Engineer: An arginine followed by a proline on one strand marks this site on the target, a MoaD/ThiS family protein from Gemmatimonadota.

The target sequence is: MTTPVRVFVNERPLEVPAGATARDAVRAADRGLERRLDDGSAYLTDGRGIRLAPETPLTAGSILRVVVTARQRIEGVDAHS

The starting antibody Fv, numbered sequentially along each chain, is: VH: QVQLVQSGAEVKKPGSSVKVSCKASGGSISDFAISWVRQAPGQGLEWMGWIVPGGGFTNYAQKFQGRVIITADESSNTAYMELNSLKSEDTAVYYCAKSSFVTVDGGIKQLDQRFDIWGQGTMVTVSS VL: DIVLTQTPLSLPVSLGDQASISCRSSQSLLNDSGNTYLHWYLQKPGQSPKLLIYKVSNRASGVPDRFSGSGSGTDFTLKISRVEAEDLGVYFCSQSYLGSTYTFGAGTKLELK

A model of the two together, with the target as the first chain:
Amino acid sequence: MTTPVRVFVNERPLEVPAGATARDAVRAADRGLERRLDDGSAYLTDGRGIRLAPETPLTAGSILRVVVTARQRIEGVDAHS
Amino acid sequence: QVQLVQSGAEVKKPGSSVKVSCKASGGSISDFAISWVRQAPGQGLEWMGWIVPGGGFTNYAQKFQGRVIITADESSNTAYMELNSLKSEDTAVYYCAKSSFVTVDGGIKQLDQRFDIWGQGTMVTVSS
Amino acid sequence: DIVLTQTPLSLPVSLGDQASISCRSSQSLLNDSGNTYLHWYLQKPGQSPKLLIYKVSNRASGVPDRFSGSGSGTDFTLKISRVEAEDLGVYFCSQSYLGSTYTFGAGTKLELK
């Protein structure tokens, strides 16, 4: 028996089943944010700002932040790459 | 059927604090979110913050950050809103309101952000 | 923050009139899942607000069908086909698009002429 847990995406509360991933929560909160994770215009962190993989399994009270990358500043930094 | 019943009217001096209660019946407060919304006389509605008691998570409107504390006591099925450093402009009716979680994707639920049940309101008067 | 602008702020009517109230959002309230997070509340004199319409056009339980909501993106309208005395009060639009914070319009007072 798996019990749903409460998690947060950019302060939006969700209730997810056991085994749900960070990507699942982001998609349910806002599909646009999920697409930004996929195209690289955003990245995912925990509540302390430490980067997480979208496949990370969630636990009760997981705090997720989707950080939208500033396109103009990021493109300027990566001009040679 | 969930009902929310709030504590009675209060008269406060500037600089003091108030703590308003919101008791739920017909359901457990651990199963939904409680928001606090206030209304100054003759004015519109102003959202103050919410709590999700099943983990004690809160979120506050920036205007009230640092002055408001929202708590819940699951054993008494009651949410509380405490507003500190009261000023005359804090004179208002304070409402609690609930939101439920609704299914949005593959068994995942999101807090439905409409307020479907409201308490009766608590008048807080701050006078010098 | 998302700003909601209601017009008019006061709407004097006679009973039986059609009434129309506008709410404009400073940004789109449509998410990528096709949901639009614009709601309407009615606050009758001396009462708590009550949910009237959710997600643009869905009537809450017990709300008469003379109330209808419409709109898309940033522009929304609440219509009352035939105003009754029980409809008098203040109408608020509200948004929950961000999911973590909420805002209300300033309100529209529906009152007898």
């Amino acid at each position: 028996m798996t019990t749903p847990v409460r998690v947060f995406v950019n302060e939006r509360p969700l209730e997810v089943p056991a085994g749900a991933t960070a990507r699942d929560a982001v998609r349910a909160a806002d599909r646009g944010l999920e697409r930004r994770l996929d195209d690289g215009s955003a990245y995912l962190t925990d509540g302390r700002g430490i980067r997480l993989a979208p496949e990370t399994p969630l636990t009760a009270g997981s705090i997720l932040r989707v950080v939208v990358t500033a396109r103009q500043r990021i493109e300027g930094v990566d001009a040679h790459s | 059927q969930v009902q929310l019943v709030q504590s009675g009217a209060e008269v406060k001096k500037p600089g003091s604090s108030v703590k308003v209660s919101c008791k739920a019946s017909g359901g457990s407060i651990s199963d939904f979110a409680i928001s606090w919304v206030r209304q100054a006389p003759g004015q519109g509605l102003e959202w103050m913050g919410w709590i999700v008691p099943g983990g004690g998570f809160t979120n506050y409107a920036q205007k009230f950050q640092g002055r408001v504390i929202i708590t819940a006591d699951e054993s008494s099925n009651t949410a509380y809103m405490e507003l500190n450093s009261l000023k005359s402009e804090d004179t208002a009716v304070y409402y609690c309101a609930k939101s439920s979680f609704v299914t949005v994707d593959g068994g995942i639920k999101q807090l439905d952000q409409r307020f479907d049940i409201w308490g009766q309101g608590t008048m807080v008067t701050v006078s010098s | 923050d998302i700003v909601l602008t209601q017009t008019p702020l006061s709407l004097p009517v006679s009973l039986g009139d059609q009434a129309s109230i506008s709410c404009r959002s400073s940004q789109s309230l449509l998410n990528d899942s096709g949901n639009t997070y614009l709601h309407w509340y009615l606050q009758k004199p001396g009462q708590s607000p009550k949910l009237l319409i959710y997600k643009v056009s869905n009537r809450a339980s017990g709300v008469p069908d003379r109330f209808s909501g419409s709109g898309s993106g940033t522009d929304f309208t609440l219509k009352i086909s035939r105003v009754e005395a029980e409809d008098l009060g203040v109408y608020f639009c509200s948004q929950s698009y961000l999911g973590s914070t909420y805002t209300f319009g300033a309100g529209t007072k529906l009152e007898l002429k």

Analyst: That arginine is R12. Residues labelled heavy or light are the antibody's, and all others are the target's. Every structure and outcome here is computed, not measured.

Engineer: In what direction, if any, would heavy K109N move binding?

Analyst: Sharply downward, the prediction says. In CDR-H3, heavy K109 forms a backbone-to-backbone hydrogen bond with E15, and with asparagine no reliable pose emerges. Lysine's charge may suit that acidic neighbor, or asparagine may disturb the loop.

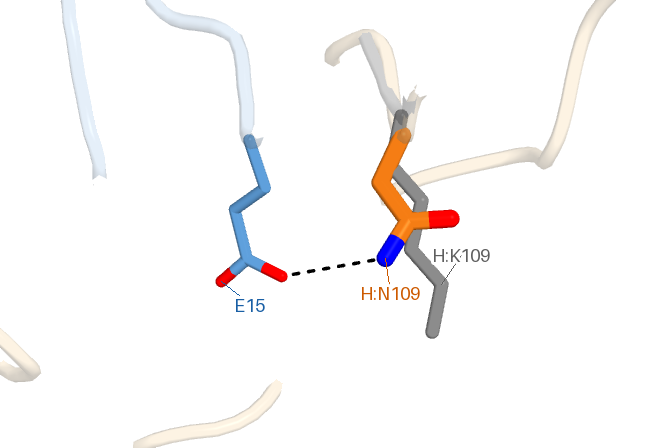
Heavy K109N near E15, with the old side chain gray, the new one orange and target residues blue. The close-ups each come from a single predicted structure, whose polar contacts are dashed; the text follows the consensus of the predictions, so the two can differ.

Engineer: Is heavy Q110I predicted to strengthen or weaken binding?

Analyst: Predicted to strengthen it, making this the running best. The CDR-H3 glutamine only grazes the target, whereas isoleucine rests against R12, L14 and A29, probably a better match for that largely nonpolar patch. Heavy L111 also gains a backbone hydrogen bond to R12, though heavy S30 loses one to R6.

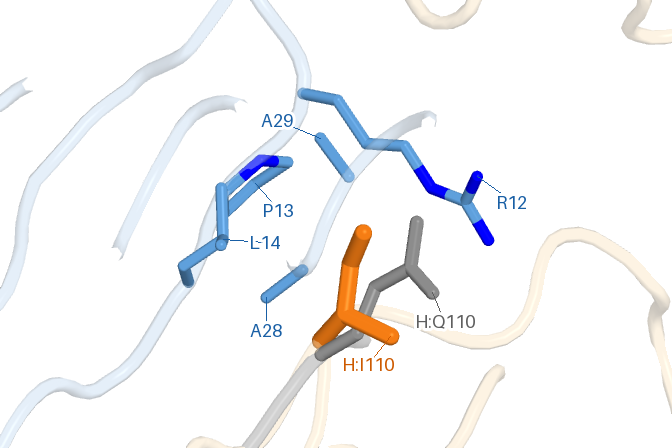
Heavy Q110I with R12, P13, L14, A28 and A29.

Engineer: Is binding preserved with light S33D?

Analyst: No, predicted binding falls steeply. The CDR-L1 serine hydrogen-bonds to D30, while aspartate hardly reaches it, plausibly because like charges repel. Heavy K109 gains a salt bridge with E15, but heavy L111 loses its bond to R12.

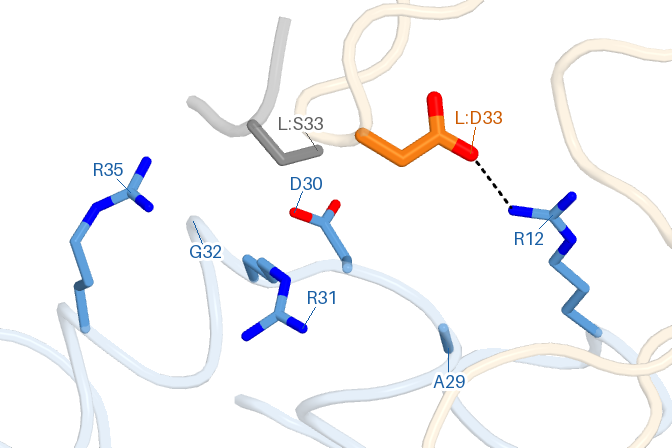
Light S33D with R12, A29, D30, R31, G32 and R35.

Engineer: Tell me whether heavy D31S with heavy V102I affects binding.

Analyst: It seems to: predicted binding improves, and both mutations join the running best. Neither position, in CDR-H1 and CDR-H3 respectively, touches the target consistently before or after. The contacts don't explain the gain, and neither mutation can be credited alone.

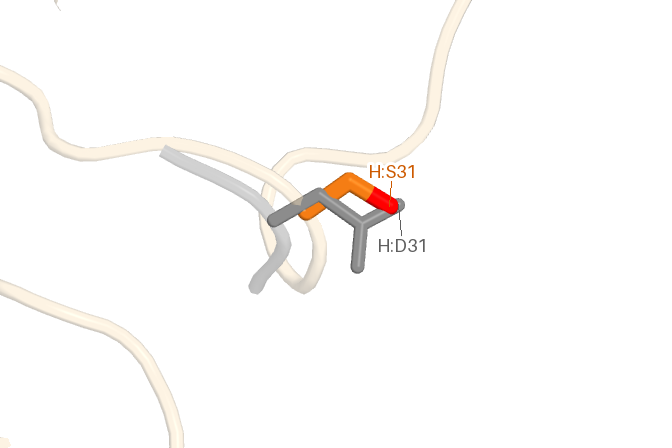
Heavy D31S, with no target residue close enough to draw.

Engineer: Explain what heavy L111T does to binding.

Analyst: It severely impairs predicted binding. Heavy L111, in CDR-H3, lies against P13 and hydrogen-bonds through its backbone to R12 and P13. Threonine yields no trustworthy pose. Being shorter and more polar, it may cover the proline poorly and unsettle those bonds.

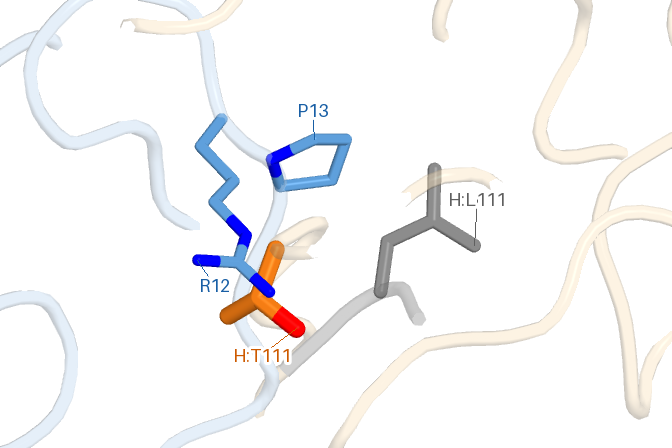
Heavy L111T laid onto the earlier design's pose, with R12 and P13.

Engineer: Which way, if any, would heavy V104L move binding?

Analyst: Far downward in the model. Both side chains touch A28 from CDR-H3, but with leucine, heavy D105 loses a salt bridge with R31 and heavy I108 leaves L14. The extra length may displace the loop.

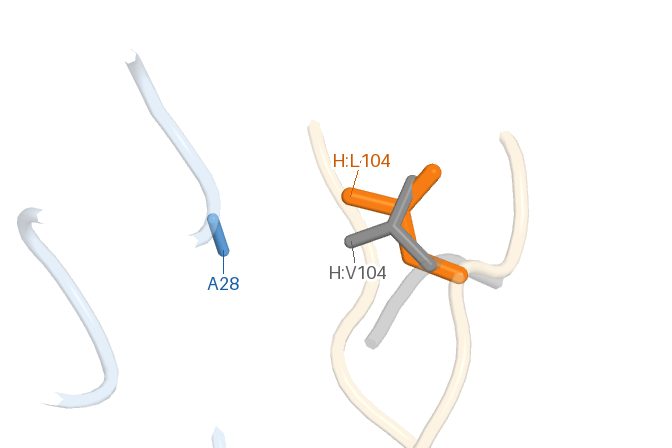
Heavy V104L beside A28.

Engineer: Is heavy Q113R predicted to strengthen or weaken binding?

Analyst: Predicted to weaken it. This CDR-H3 glutamine lies against R12 and hydrogen-bonds to it. Arginine keeps the contact but replaces the bond with a nearby positive charge, which probably repels R12.

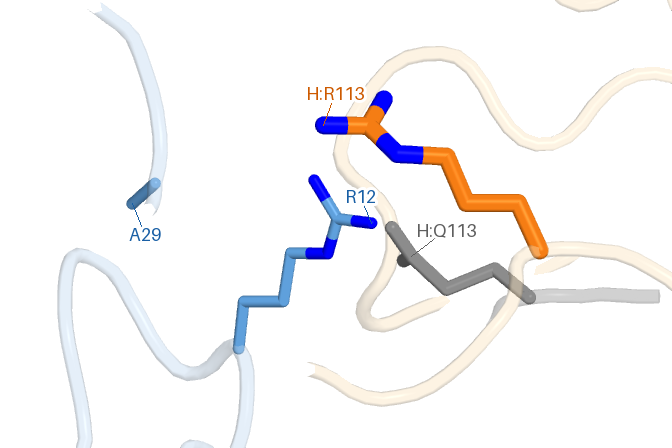
Heavy Q113R with R12 and A29.

Engineer: Does binding hold up with heavy I110D?

Analyst: No, it is predicted to drop greatly. Isoleucine's fit against R12, L14 and A29 gives way to no dependable pose. Burying a carboxylate there is likely costly, even beside an arginine.

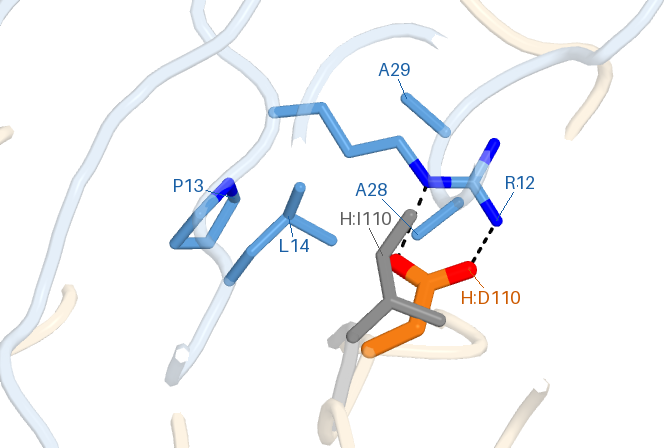
Heavy I110D with R12, P13, L14, A28 and A29.

Engineer: Tell me whether heavy Q113F affects binding.

Analyst: It seems to: modelled binding improves, giving a new running best. Phenylalanine gives up glutamine's hydrogen bond but covers both R12 and P13, and aromatic rings often pair well with arginine and proline. Light S96 and light L98 also gain contacts with R12, while heavy F57 leaves R6.

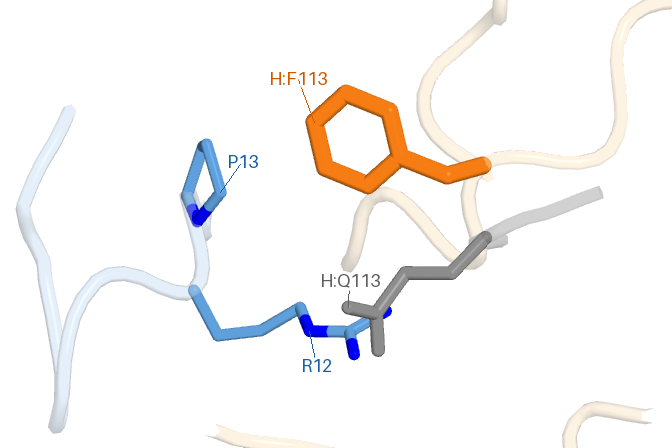
Heavy Q113F with R12 and P13.

Engineer: Explain what heavy V52L, T58A and D105W do together.

Analyst: They enhance predicted binding, and all three enter the running best. In CDR-H2, heavy L52 keeps valine's contacts with R6 and P13, and heavy 58 has no steady contact either way. In CDR-H3, heavy W105 trades aspartate's salt bridge with R31 for a seat on helix residues D24, R27 and A28. Heavy N59 also gains a hydrogen bond to E11. The broad ring may help, but no design isolates it.

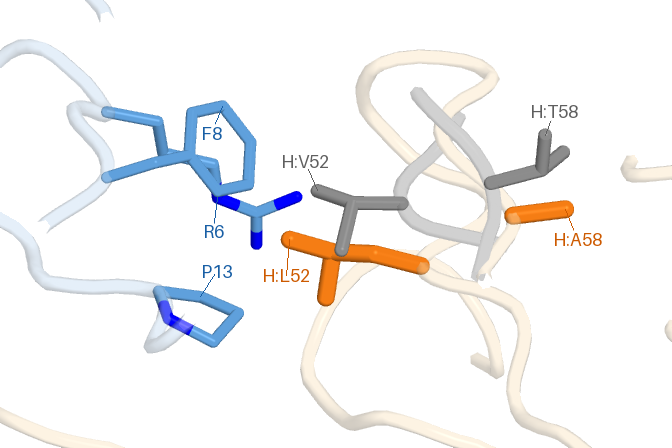
Heavy V52L and T58A with R6, F8 and P13.

Engineer: In what direction would heavy F113L move binding?

Analyst: Steeply downward, as modelled. Leucine keeps R12 but loses P13, and links to E11, R35 and A29 disappear elsewhere. Taken with glutamine and arginine here, this suggests the flat ring matters beyond simple hydrophobicity.

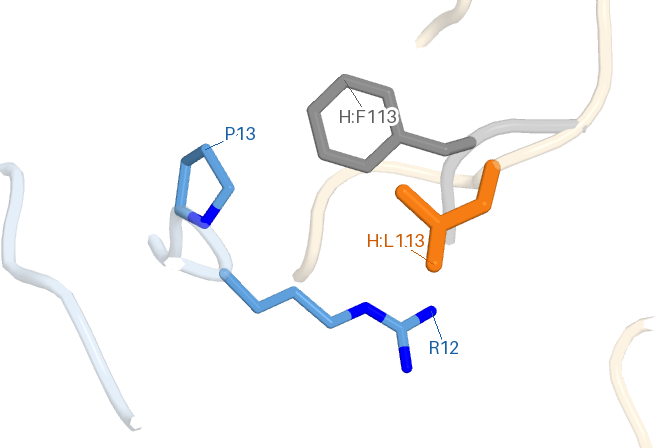
Heavy F113L with R12 and P13.

Engineer: Is light N31D predicted to strengthen or weaken binding?

Analyst: Predicted to weaken it greatly. The CDR-L1 asparagine has no steady contact, while aspartate brushes A29 and D30. Repulsion from D30 may shift the loop, since light D32 loses its salt bridge with R35 and light Y37 its bond to A29.

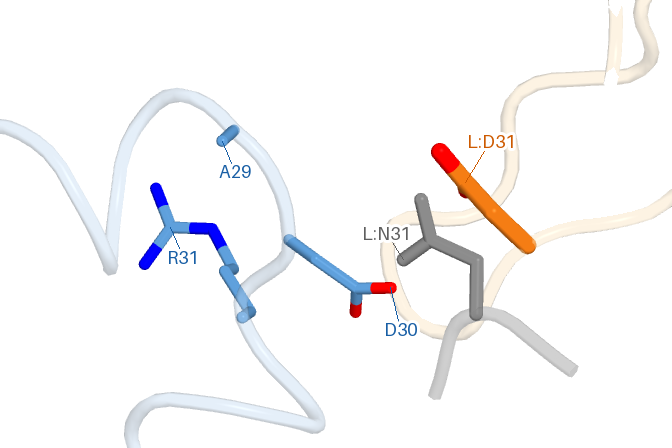
Light N31D with A29, D30 and R31.

Engineer: Is binding preserved with heavy F57T plus light S33D?

Analyst: No, predicted binding is much reduced. Heavy F57, in CDR-H2, rests on F8, and light S33 now rests on R31. Neither replacement holds a contact. Light S33D alone does badly in an earlier design, so threonine's share is unclear.

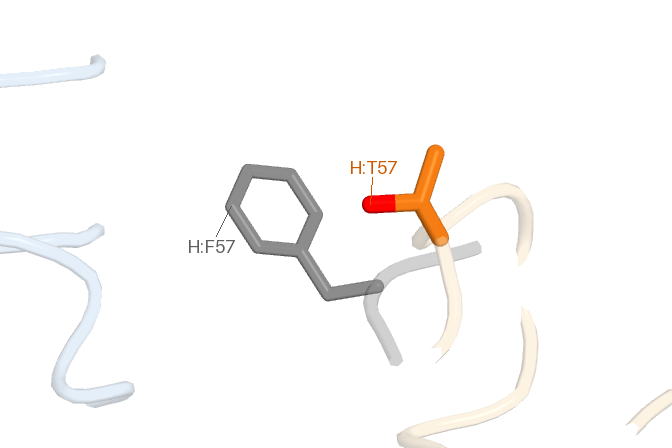
Heavy F57T, with the old binder laid onto the new pose and no target residue close enough to draw.

Engineer: Tell me whether heavy F57W with light S96D affects binding.

Analyst: It seems to: computed binding weakens. Tryptophan keeps the F8 contact. In CDR-L3, aspartate keeps serine's backbone bond to R12 and adds a salt bridge. However, light Y37 and light G99 lose hydrogen bonds to A29 and N10, which may outweigh it. Neither mutation can be blamed alone.

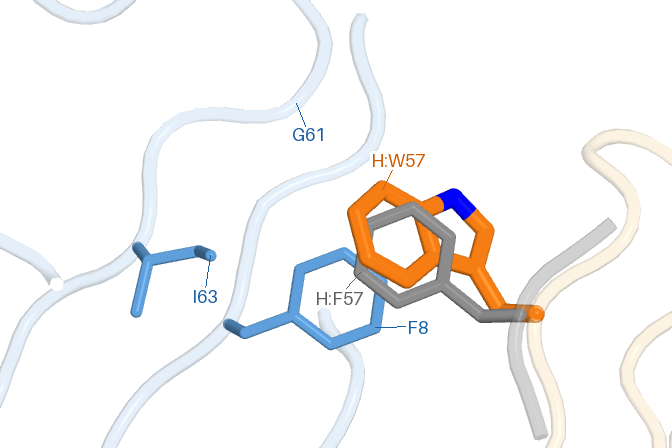
Heavy F57W with F8, G61 and I63.

Engineer: Explain what light Y37W does to binding.

Analyst: It leaves predicted binding about unchanged, so the running best keeps tyrosine. This CDR-L1 position swaps a hydrogen bond to the A29 backbone for contact with R12, and light G99 loses its bond to N10. Gain and losses may roughly cancel.

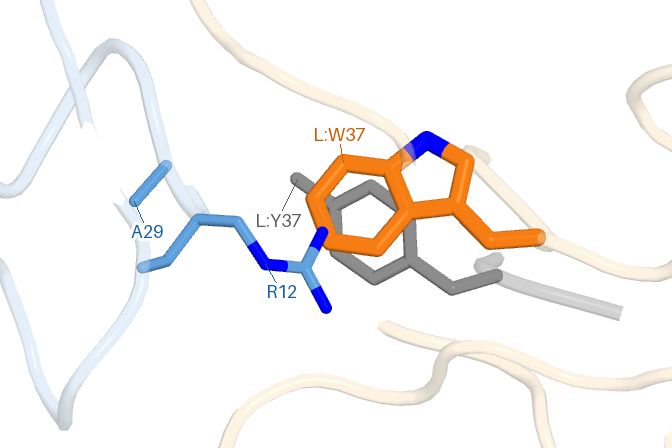
Light Y37W with R12 and A29.

Engineer: Which way would heavy F57W with heavy D112S move binding?

Analyst: Downward, by prediction. Tryptophan touches G61 as well as F8, while serine drops the CDR-H3 aspartate's faint contact with R12. The light chain's bonds to A29 and N10 vanish again. Both heavy F57W designs share that loss, hinting that the larger ring shifts the pose, though it never appears alone.

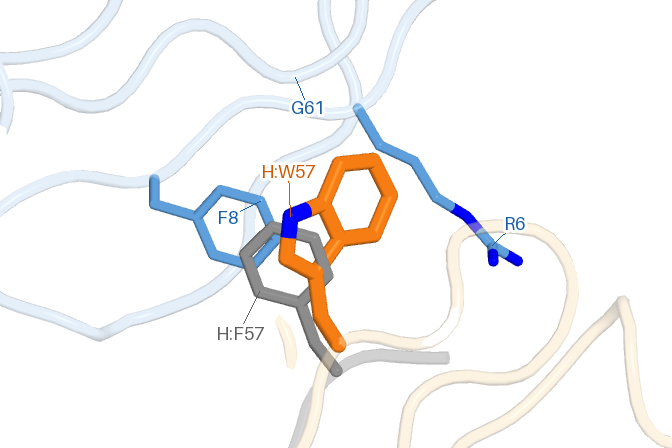
Heavy F57W with R6, F8 and G61.

Engineer: Which design is best overall?

Analyst: The one carrying heavy D31S, V52L, T58A, V102I, D105W, Q110I and Q113F, with the light chain unchanged. It is predicted to bind far better than the start, with a confidently modelled interface.

Its sequence is: VH: QVQLVQSGAEVKKPGSSVKVSCKASGGSISSFAISWVRQAPGQGLEWMGWILPGGGFANYAQKFQGRVIITADESSNTAYMELNSLKSEDTAVYYCAKSSFITVWGGIKILDFRFDIWGQGTMVTVSS VL: DIVLTQTPLSLPVSLGDQASISCRSSQSLLNDSGNTYLHWYLQKPGQSPKLLIYKVSNRASGVPDRFSGSGSGTDFTLKISRVEAEDLGVYFCSQSYLGSTYTFGAGTKLELK

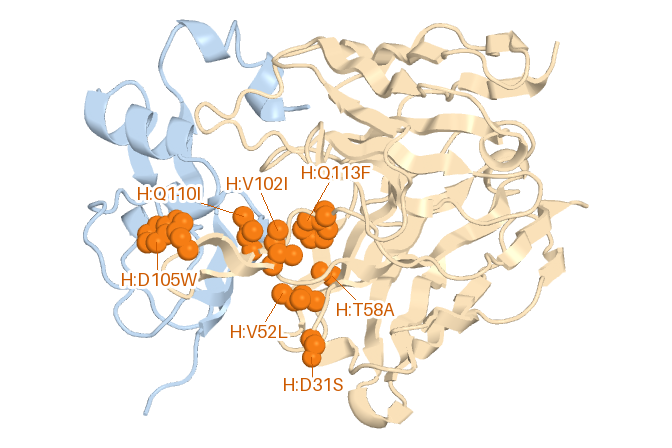
The final complex, with the target pale blue, the binder pale orange and side chains that differ from the start as orange spheres.

Engineer: What does this target want from a binder?

Analyst: The predictions favor a CDR-H3 that follows the strand from R12 to E15, with lysine at heavy 109 and leucine at heavy 111 making backbone hydrogen bonds. They favor nonpolar isoleucine at heavy 110 against L14 and A29, and an aromatic ring at heavy 113 over R12 and P13. The helix appears to suit compact valine at heavy 104 and accommodates tryptophan at heavy 105. Phenylalanine at heavy 57 is worth keeping against F8, and light 37 accepts tyrosine or tryptophan.

They disfavor aspartate at heavy 110, positive charge at heavy 113, and new acids at light 31 or 33 near D30. An added salt bridge is no guarantee of better predicted binding when neighboring hydrogen bonds are lost.